Side-chain substitutions in a nanobody designed against a Cylicocyclus nassatus SCP domain-containing protein

Target sequence: MLLLLMITVFLHTEEAATATCKLDATVVEAVTKSHNELRANVAKRNLSTAIFGDIPGSKTLFKLRYDCANEGLALATIGNKCKHSSIYMDKVGRGENFITYRLAKKPSLSKQKDLFAFAVEDWTDTVEEPLSSDVVYTDTSMEPFANMIYNKTLNFGCSFLFCNETSKVALACVYDNRPKEGEPLYWADSKNNAGCQKPGPCKKVIKGTDVNCDTTYGLCDQDPATTTTTTPQAADTTVSTDDTDE

Starting nanobody sequence: QVQLVESGGGLVQAGGSLRLSCAASGRTFPPKIMAWFRQAPGKEREFVAAVQIRGVAIYADSVKGRFTISRDNAKNTVFLQMNSLKPEDTAVYYCAASDSARYYDDVGDFDYWGQGTQVTVSS

Here is the predicted structure of the unmutated complex.
């Protein structure tokens, strides 16, 4: 049973790496922006929690890329009644964030964007205690935050399910990697407040590729022209007018 | 003891604007989530808008695009800017706050409540 599930997930993950996204391209853009703005704030030492001070910065944190295969896995982790029940993600070394909200009717595109922004914020607020200066992951209650900012994660995908019978919406995101308890979440630099400024630090993390620093975000990035990306199904880089609502 | 005090309600003509504020006293740390609800005569209290501590907001569909929620964490204050007001916006508006809410649209999700402020929109 478990071996067959792992083989099935692995085979579908390989095929789904070329799959199309089902989430609307403007929602994909919004949730990707929310994640990368969070990572930029971490890298620049510009994130504070409600209860305590700043989280350490980093020169080597990468931008996340959206991945339709991870979107498919995110949908698979949501039960038909919006219940979280995915144990197999940790067996394959993937991170997973899950949340539900009450919702009386199927969400519009505008509502979907709002819900994902709200979810990223709620997952960020799982940090309720100070991180050590070397950001060692010891408190698993902050796992949702850790999943979003883990330095070894480069790709992610998200999905939602509206459950009319229970008047809920469930949101989930799946990440290529999973933080390990007792290890650093990222390479901290507690005096850095700009993130990366040059490609050099980034190239020591990912070698032999066109790796650059996006100085606007303070995040390392792989040039899309040098990497295969899994783009949203819409594949439309033009932003819909729905984004004007913020 | 935490107290929420609303202000800024009143009478306004349709198409007009009002700005509500709500100050939280009796604590120094900002609440994780602050929200506005409203209750029209003979109706149940309904969700209007919520804002999380770093400014991420969500709105009821009926007010999206017309109302803006914001907060000033240094003053533990939440605001509701209401534009393009309609007679159906007439209600008592309630401020709410919570340190633990995972849901934003139900009265049971909020630990602290204000006394309410009347908003009346005349045609």
């Amino acid at each position: 049973m478990l071996l067959l599930l792992m083989i099935t997930v692995f085979l579908h993950t390989e095929e789904a790496a070329t799959a199309t996204c089902k989430l609307d391209a403007t929602v994909v853009e919004a949730v990707t922006k929310s994640h990368n703005e969070l990572r930029a704030n971490v890298a620049k030492r510009n994130l504070s929690t409600a209860i305590f001070g700043d989280i350490p910065g980093s020169k080597t944190l990468f931008k996340l890329r959206y991945d339709c295969a991870n979107e498919g896995l995110a949908l698979a982790t949501i039960g038909n009644k919006c219940k979280h029940s995915s144990i197999y993600m940790d067996k394959v070394g993937r991170g997973e964030n899950f949340i539900t909200y009450r919702l009386a009717k199927k969400p519009s595109l505008s509502k979907q964007k709002d819900l994902f922004a709200f979810a990223v914020e709620d997952w960020t607020d799982t940090v309720e205690e100070p991180l050590s200066s070397d950001v060692v992951y010891t408190d698993t209650s902050m796992e949702p935050f850790a999943n979003m900012i883990y330095n070894k994660t480069l790709n992610f995908g998200c999905s939602f399910l509206f459950c009319n019978e229970t008047s809920k919406v469930a949101l989930a995101c799946v990440y290529d990697n999973r933080p390990k308890e007792g290890e650093p979440l990222y390479w901290a630099d507690s005096k850095n407040n700009a993130g990366c400024q040059k490609p050099g630090p980034c190239k020591k993390v990912i070698k032999g590729t066109d790796v650059n620093c996006d100085t606007t975000y303070g995040l390392c990035d792989q040039d899309p022209a040098t990497t295969t990306t899994t783009t949203p199904q819409a594949a439309d880089t033009t932003v819909s007018t729905d984004d004007t609502d913020e | 003891q935490v107290q929420l005090v609303e202000s800024g309600g009143g009478l306004v003509q349709a198409g007009g604007s009002l700005r509500l504020s709500c100050a939280a006293s009796g604590r120094t740390f900002p609440p994780k989530i602050m929200a506005w609800f409203r209750q029209a005569p003979g109706k149940e209290r309904e969700f209007v808008a919520a804002v999380q501590i770093r400014g991420v907001a969500i709105y009821a569909d009926s007010v999206k695009g017309r109302f803006t929620i914001s907060r000033d964490n240094a003053k533990n204050t939440v605001f509701l800017q209401m534009n393009s007001l309609k007679p159906e916006d007439t209600a008592v508006y309630y401020c709410a706050a919570s340190d633990s809410a995972r849901y934003y649209d139900d009265v049971g999700d909020f630990d602290y409540w204000g006394q309410g402020t009347q908003v009346t929109v005349s045609s």

The site on the target, an SCP domain-containing protein from Cylicocyclus nassatus, centred on a helical stretch running from S110 to D125. There, the hydrophobic L115 and F118 lay among the charged K111, D114, E121, D122 and D125. The strand from I99 to R102 and nearby loops completed the surface. In the starting nanobody, CDR2 lay along the helix, while CDR3 reached the strand.

All structures and effects on binding described here were inferred by computation, and none was observed in an experiment. Residues are numbered sequentially along each chain, without an antibody numbering scheme. Every substitution was made in the binder, and each trial was compared with the parent sequence, the best design up to that point.

1. Q52L and R54T, made together in CDR2, were predicted to weaken binding greatly. In the parent sequence, Q52 hydrogen-bonded to the target's D122 and F118 backbone, and R54 formed salt bridges with target E121 and D125. The variant could not be placed reliably on the target. Removing an amide and a positive charge from this acidic patch was a plausible cause, although the two effects could not be separated.

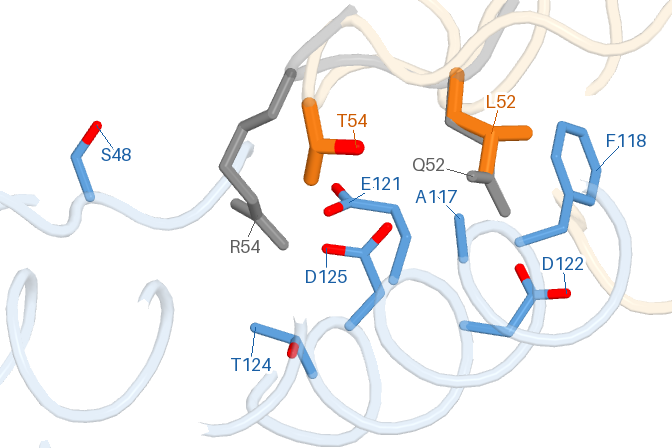
Q52L and R54T laid onto the earlier design's pose near target F118, E121, D122 and D125, with old side chains gray, new ones orange and target residues blue. The close-ups each come from a single predicted structure, whose polar contacts are dashed; the description keeps to bonds found in a majority of the models.

2. With D105E in CDR3, predicted affinity rose. The aspartate had rested against target R102, whereas the glutamate formed a salt bridge with target K111, probably because its extra methylene extended its reach. Elsewhere, binder Y59 gained a backbone hydrogen bond to target D114, and binder D61 traded a salt bridge with target K105 for a hydrogen bond to target S108. D105E was carried forward.

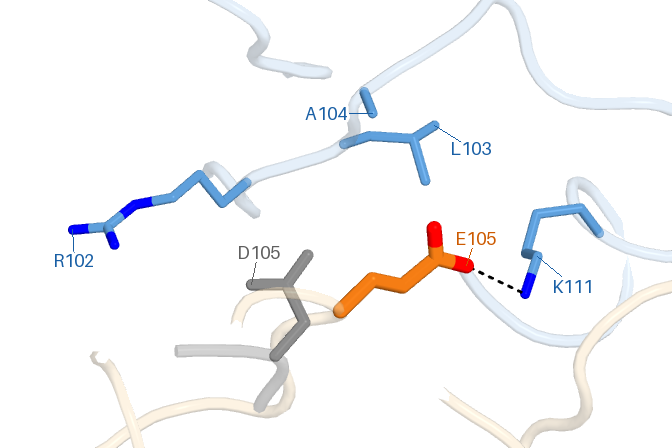
D105E with target R102, L103, A104 and K111.

3. Q52Y was computed to be highly unfavorable. The glutamine had fitted against target F118 and E121 while making its hydrogen bonds, but the tyrosine variant yielded no dependable model of the complex. A bulky, rigid ring presumably could not reproduce that fit.

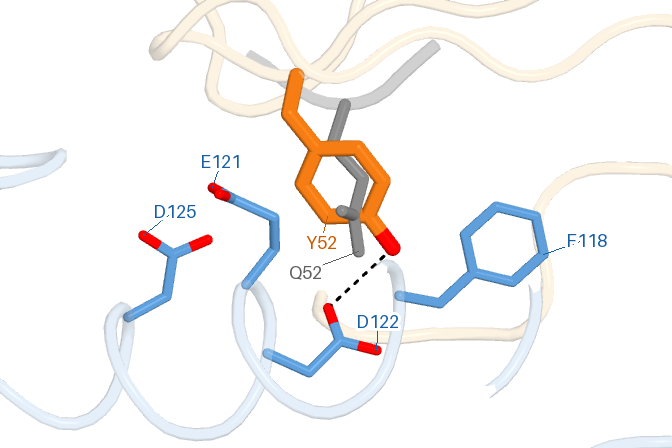
Q52Y with target F118, E121, D122 and D125.

4. Q52R was inferior by the score. Arginine still packed against target F118 and E121 and formed salt bridges with D122 and D125, but it lost glutamine's hydrogen bonds, including the one to the F118 backbone. A complementary charge apparently did not make up for the well-placed amide.

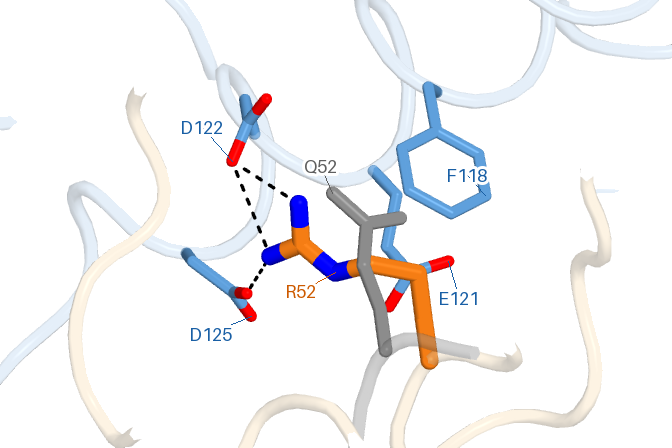
Q52R with target F118, E121, D122 and D125.

5. Predicted affinity fell sharply with I58H in CDR2. The isoleucine had been nestled against target K111, D114, L115 and F118, and with histidine the binding mode became uncertain. A flat, polar ring was probably a poor match for a surface formed partly by leucine and phenylalanine.

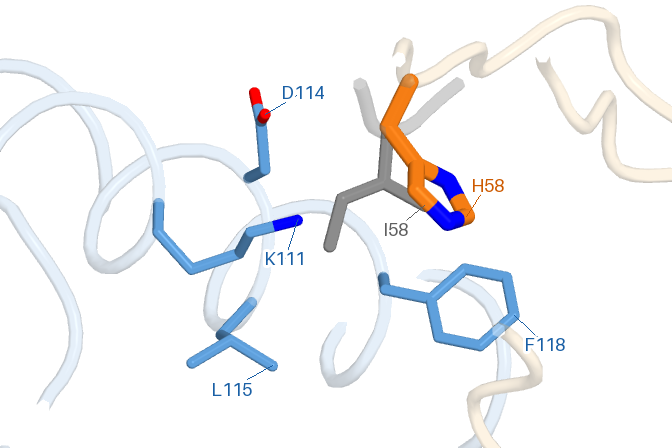
I58H with target K111, D114, L115 and F118.

6. Y59V, also in CDR2, was predicted to weaken binding. The tyrosine had hydrogen-bonded through its backbone to target K111 and D114, which the valine only grazed. Since valine has the same backbone groups, the side chain may have mattered indirectly, by holding the main chain in position.

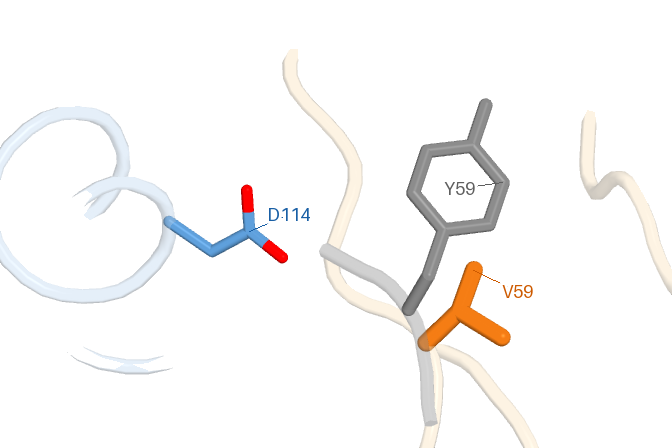
Y59V with target D114.

7. The pair R54F and I58V was markedly inferior by the score, and no trustworthy arrangement of the complex emerged. Phenylalanine could not replace arginine's salt bridges with target E121 and D125, while valine offered less surface than isoleucine for packing against target L115 and F118. Either loss, or both, could have been responsible.

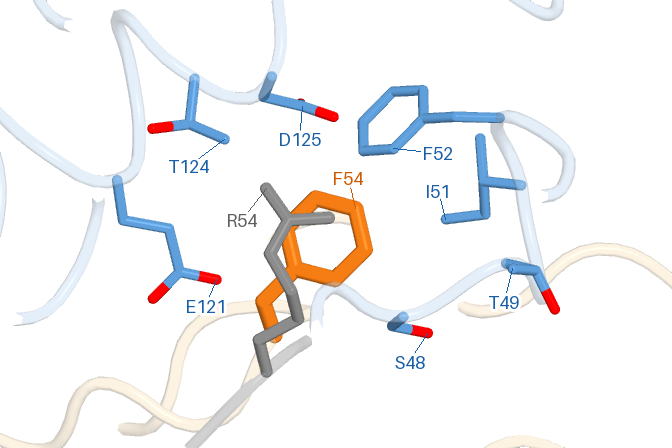
R54F with nearby target residues, including T49, E121, T124 and D125.

8. A57L in CDR2 was computed to be strongly unfavorable. The alanine had made only glancing contact with target D114 and F118, yet the leucine variant lacked a convincing bound structure. The contacts did not explain this, though a larger side chain may have crowded the interface or disturbed the loop.

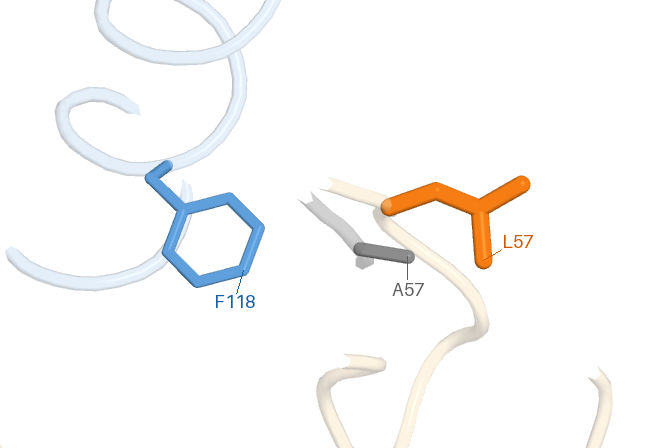
A57L with target F118.

9. V56T in CDR2 was predicted to strengthen binding. Threonine kept valine's packing against target A117, F118 and E121 and added side-chain and backbone hydrogen bonds to E121. Binder R54 also gained a backbone hydrogen bond to that glutamate. Exchanging a methyl for a hydroxyl thus appeared to preserve the shape while giving the carboxylate a partner. V56T joined the parent sequence.

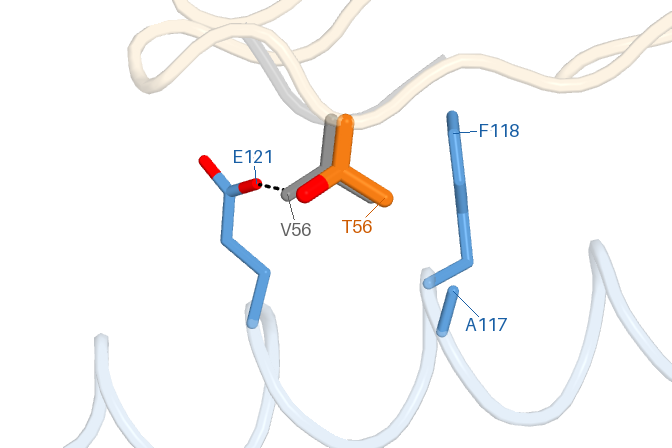
V56T with target A117, F118 and E121.

10. Q52E caused a large fall in predicted affinity. Glutamate packed against target F118 and E121 as glutamine had, but it lost the hydrogen bonds and brought a negative charge close to target E121, D122 and D125. Because the two side chains are nearly the same shape, repulsion and the missing hydrogen-bond donor were the likely causes.

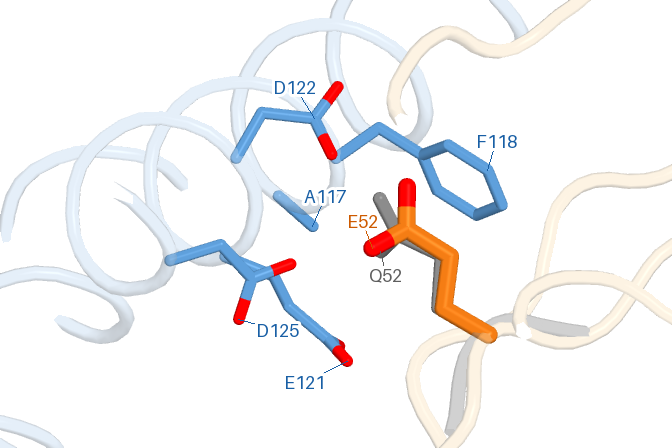
Q52E with target A117, F118, E121, D122 and D125.

11. Together, R54D and I58K were predicted to weaken binding severely. Arginine had touched target T49 and T124 besides pairing with E121 and D125, and isoleucine had covered target L115 and F118. The variant's position on the target was unresolved. Aspartate would have faced other acids, and lysine would have put a charge near hydrophobic residues and target K111, but neither was tested alone.

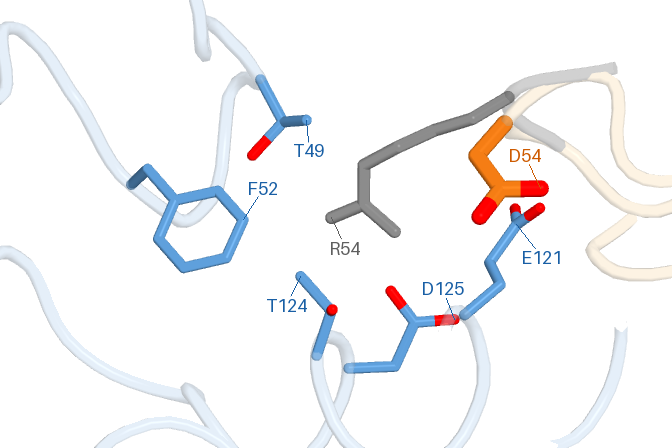
R54D laid onto the earlier design's pose, with target T49, F52, E121, T124 and D125.

12. D106E and D109Y, combined in CDR3, were far superior by the score. Both aspartates had formed salt bridges with target R102. Afterwards, E106 merely packed against that arginine, and Y109 had no persistent contact with the target. In CDR1, however, K32 gained salt bridges with target D122 and D125 and I33 gained packing against target F118, while binder Q52 lost its hydrogen bond to D122. The benefit may therefore have come from a subtle reseating of the nanobody. Neither substitution could be credited alone, and both were carried forward.

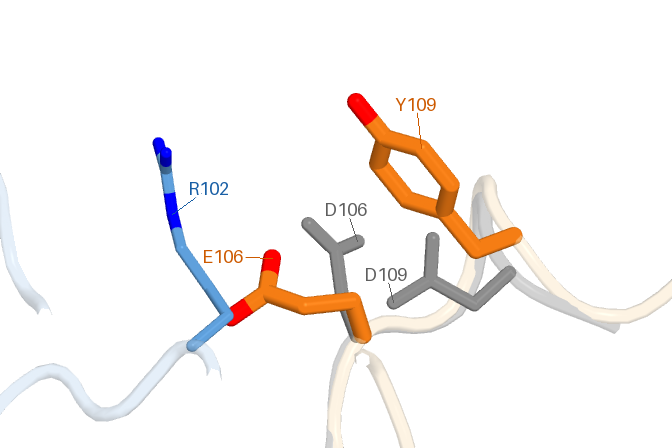
D106E and D109Y with target R102.

13. Y103Q in CDR3 was computed to be very unfavorable. Like tyrosine, glutamine packed against target R102, and it added a hydrogen bond to that residue's backbone. Binder Q52 and E106 also regained polar contacts, but binder K32 lost its salt bridges with target D122 and D125, and binder R54 lost contact with target T124. The aromatic ring may have helped maintain the orientation that allowed those distant interactions.

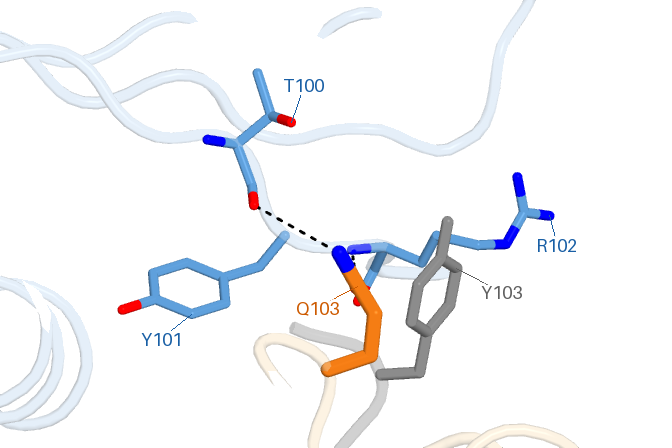
Y103Q with target T100, Y101 and R102.

14. Y104F in CDR3 left predicted affinity essentially unchanged. Phenylalanine packed against target Y101, L115 and F118 just as tyrosine had, and binder E105 gained a contact with target L103. The hydroxyl therefore seemed dispensable as long as the ring remained. The parent sequence was retained.

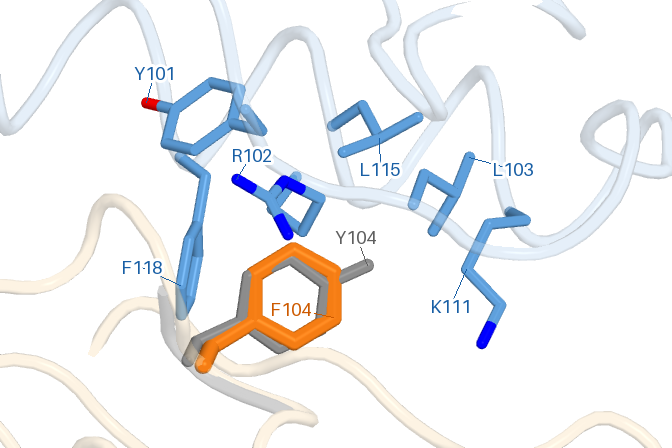
Y104F with nearby target residues, including Y101, L115 and F118.

15. F29V in CDR1 was computed to be about neutral. The phenylalanine had leaned on target I51, whereas the smaller valine made no lasting contact, suggesting that this loop contact contributed little. The substitution was not adopted.

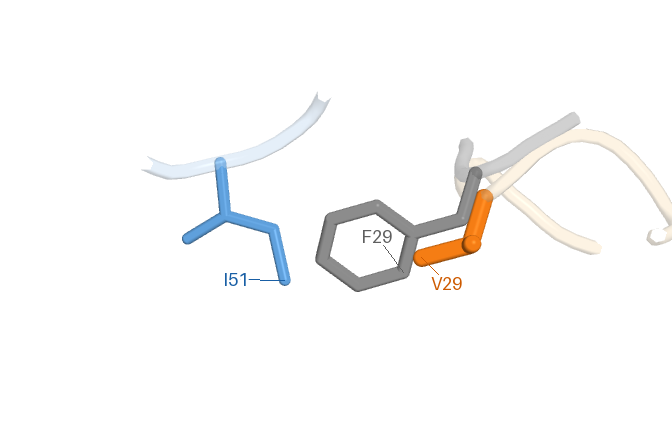
F29V with target I51.

The best design overall was that of trial 12, which carried V56T, D105E, D106E and D109Y. It was far superior to the starting nanobody by the score, and its interface was modelled with confidence.

Final nanobody sequence: QVQLVESGGGLVQAGGSLRLSCAASGRTFPPKIMAWFRQAPGKEREFVAAVQIRGTAIYADSVKGRFTISRDNAKNTVFLQMNSLKPEDTAVYYCAASDSARYYEEVGYFDYWGQGTQVTVSS

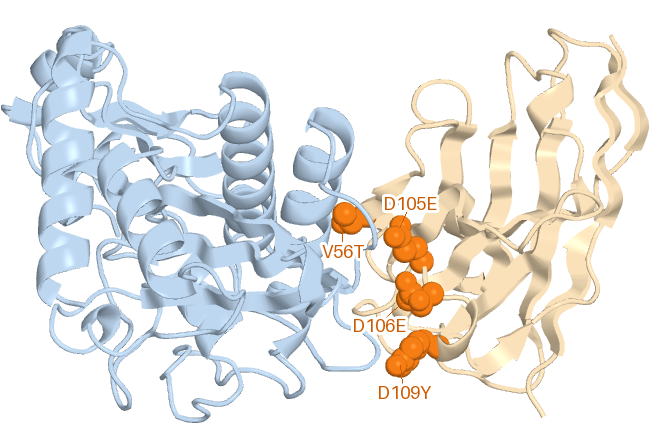
The whole final complex, with the target pale blue, the binder pale orange and the side chains that differ from the start shown as orange spheres.

Taken together, the predictions favored a binder that covered the target's hydrophobic patch and met its acidic border with well-placed polar groups. Around target L115 and F118, they favored isoleucine at binder position 58 and an aromatic ring, tyrosine or phenylalanine, at 104. Near target E121, D122 and D125, they favored a neutral glutamine at 52, a small hydroxyl-bearing threonine at 56, and the positive charges of K32 and R54. Support for those charges was indirect, since K32 was never varied and R54 was replaced only alongside other residues.

Elsewhere in the binder, the models preferred a small alanine at 57, tyrosine at 59 beside target K111 and D114, and tyrosine at 103 against target R102. Glutamate was preferred to aspartate at 105, although its salt bridge was not among the final model's contacts, and E106 and Y109 were favored as a pair. The predictions argued against an aromatic or charged residue at 52, histidine at 58, extra bulk at 57, and replacing the rings at 59 and 103 with the smaller side chains tried. They also cautioned against judging a substitution by its own new salt bridge or hydrogen bond without checking what the rest of the interface had lost.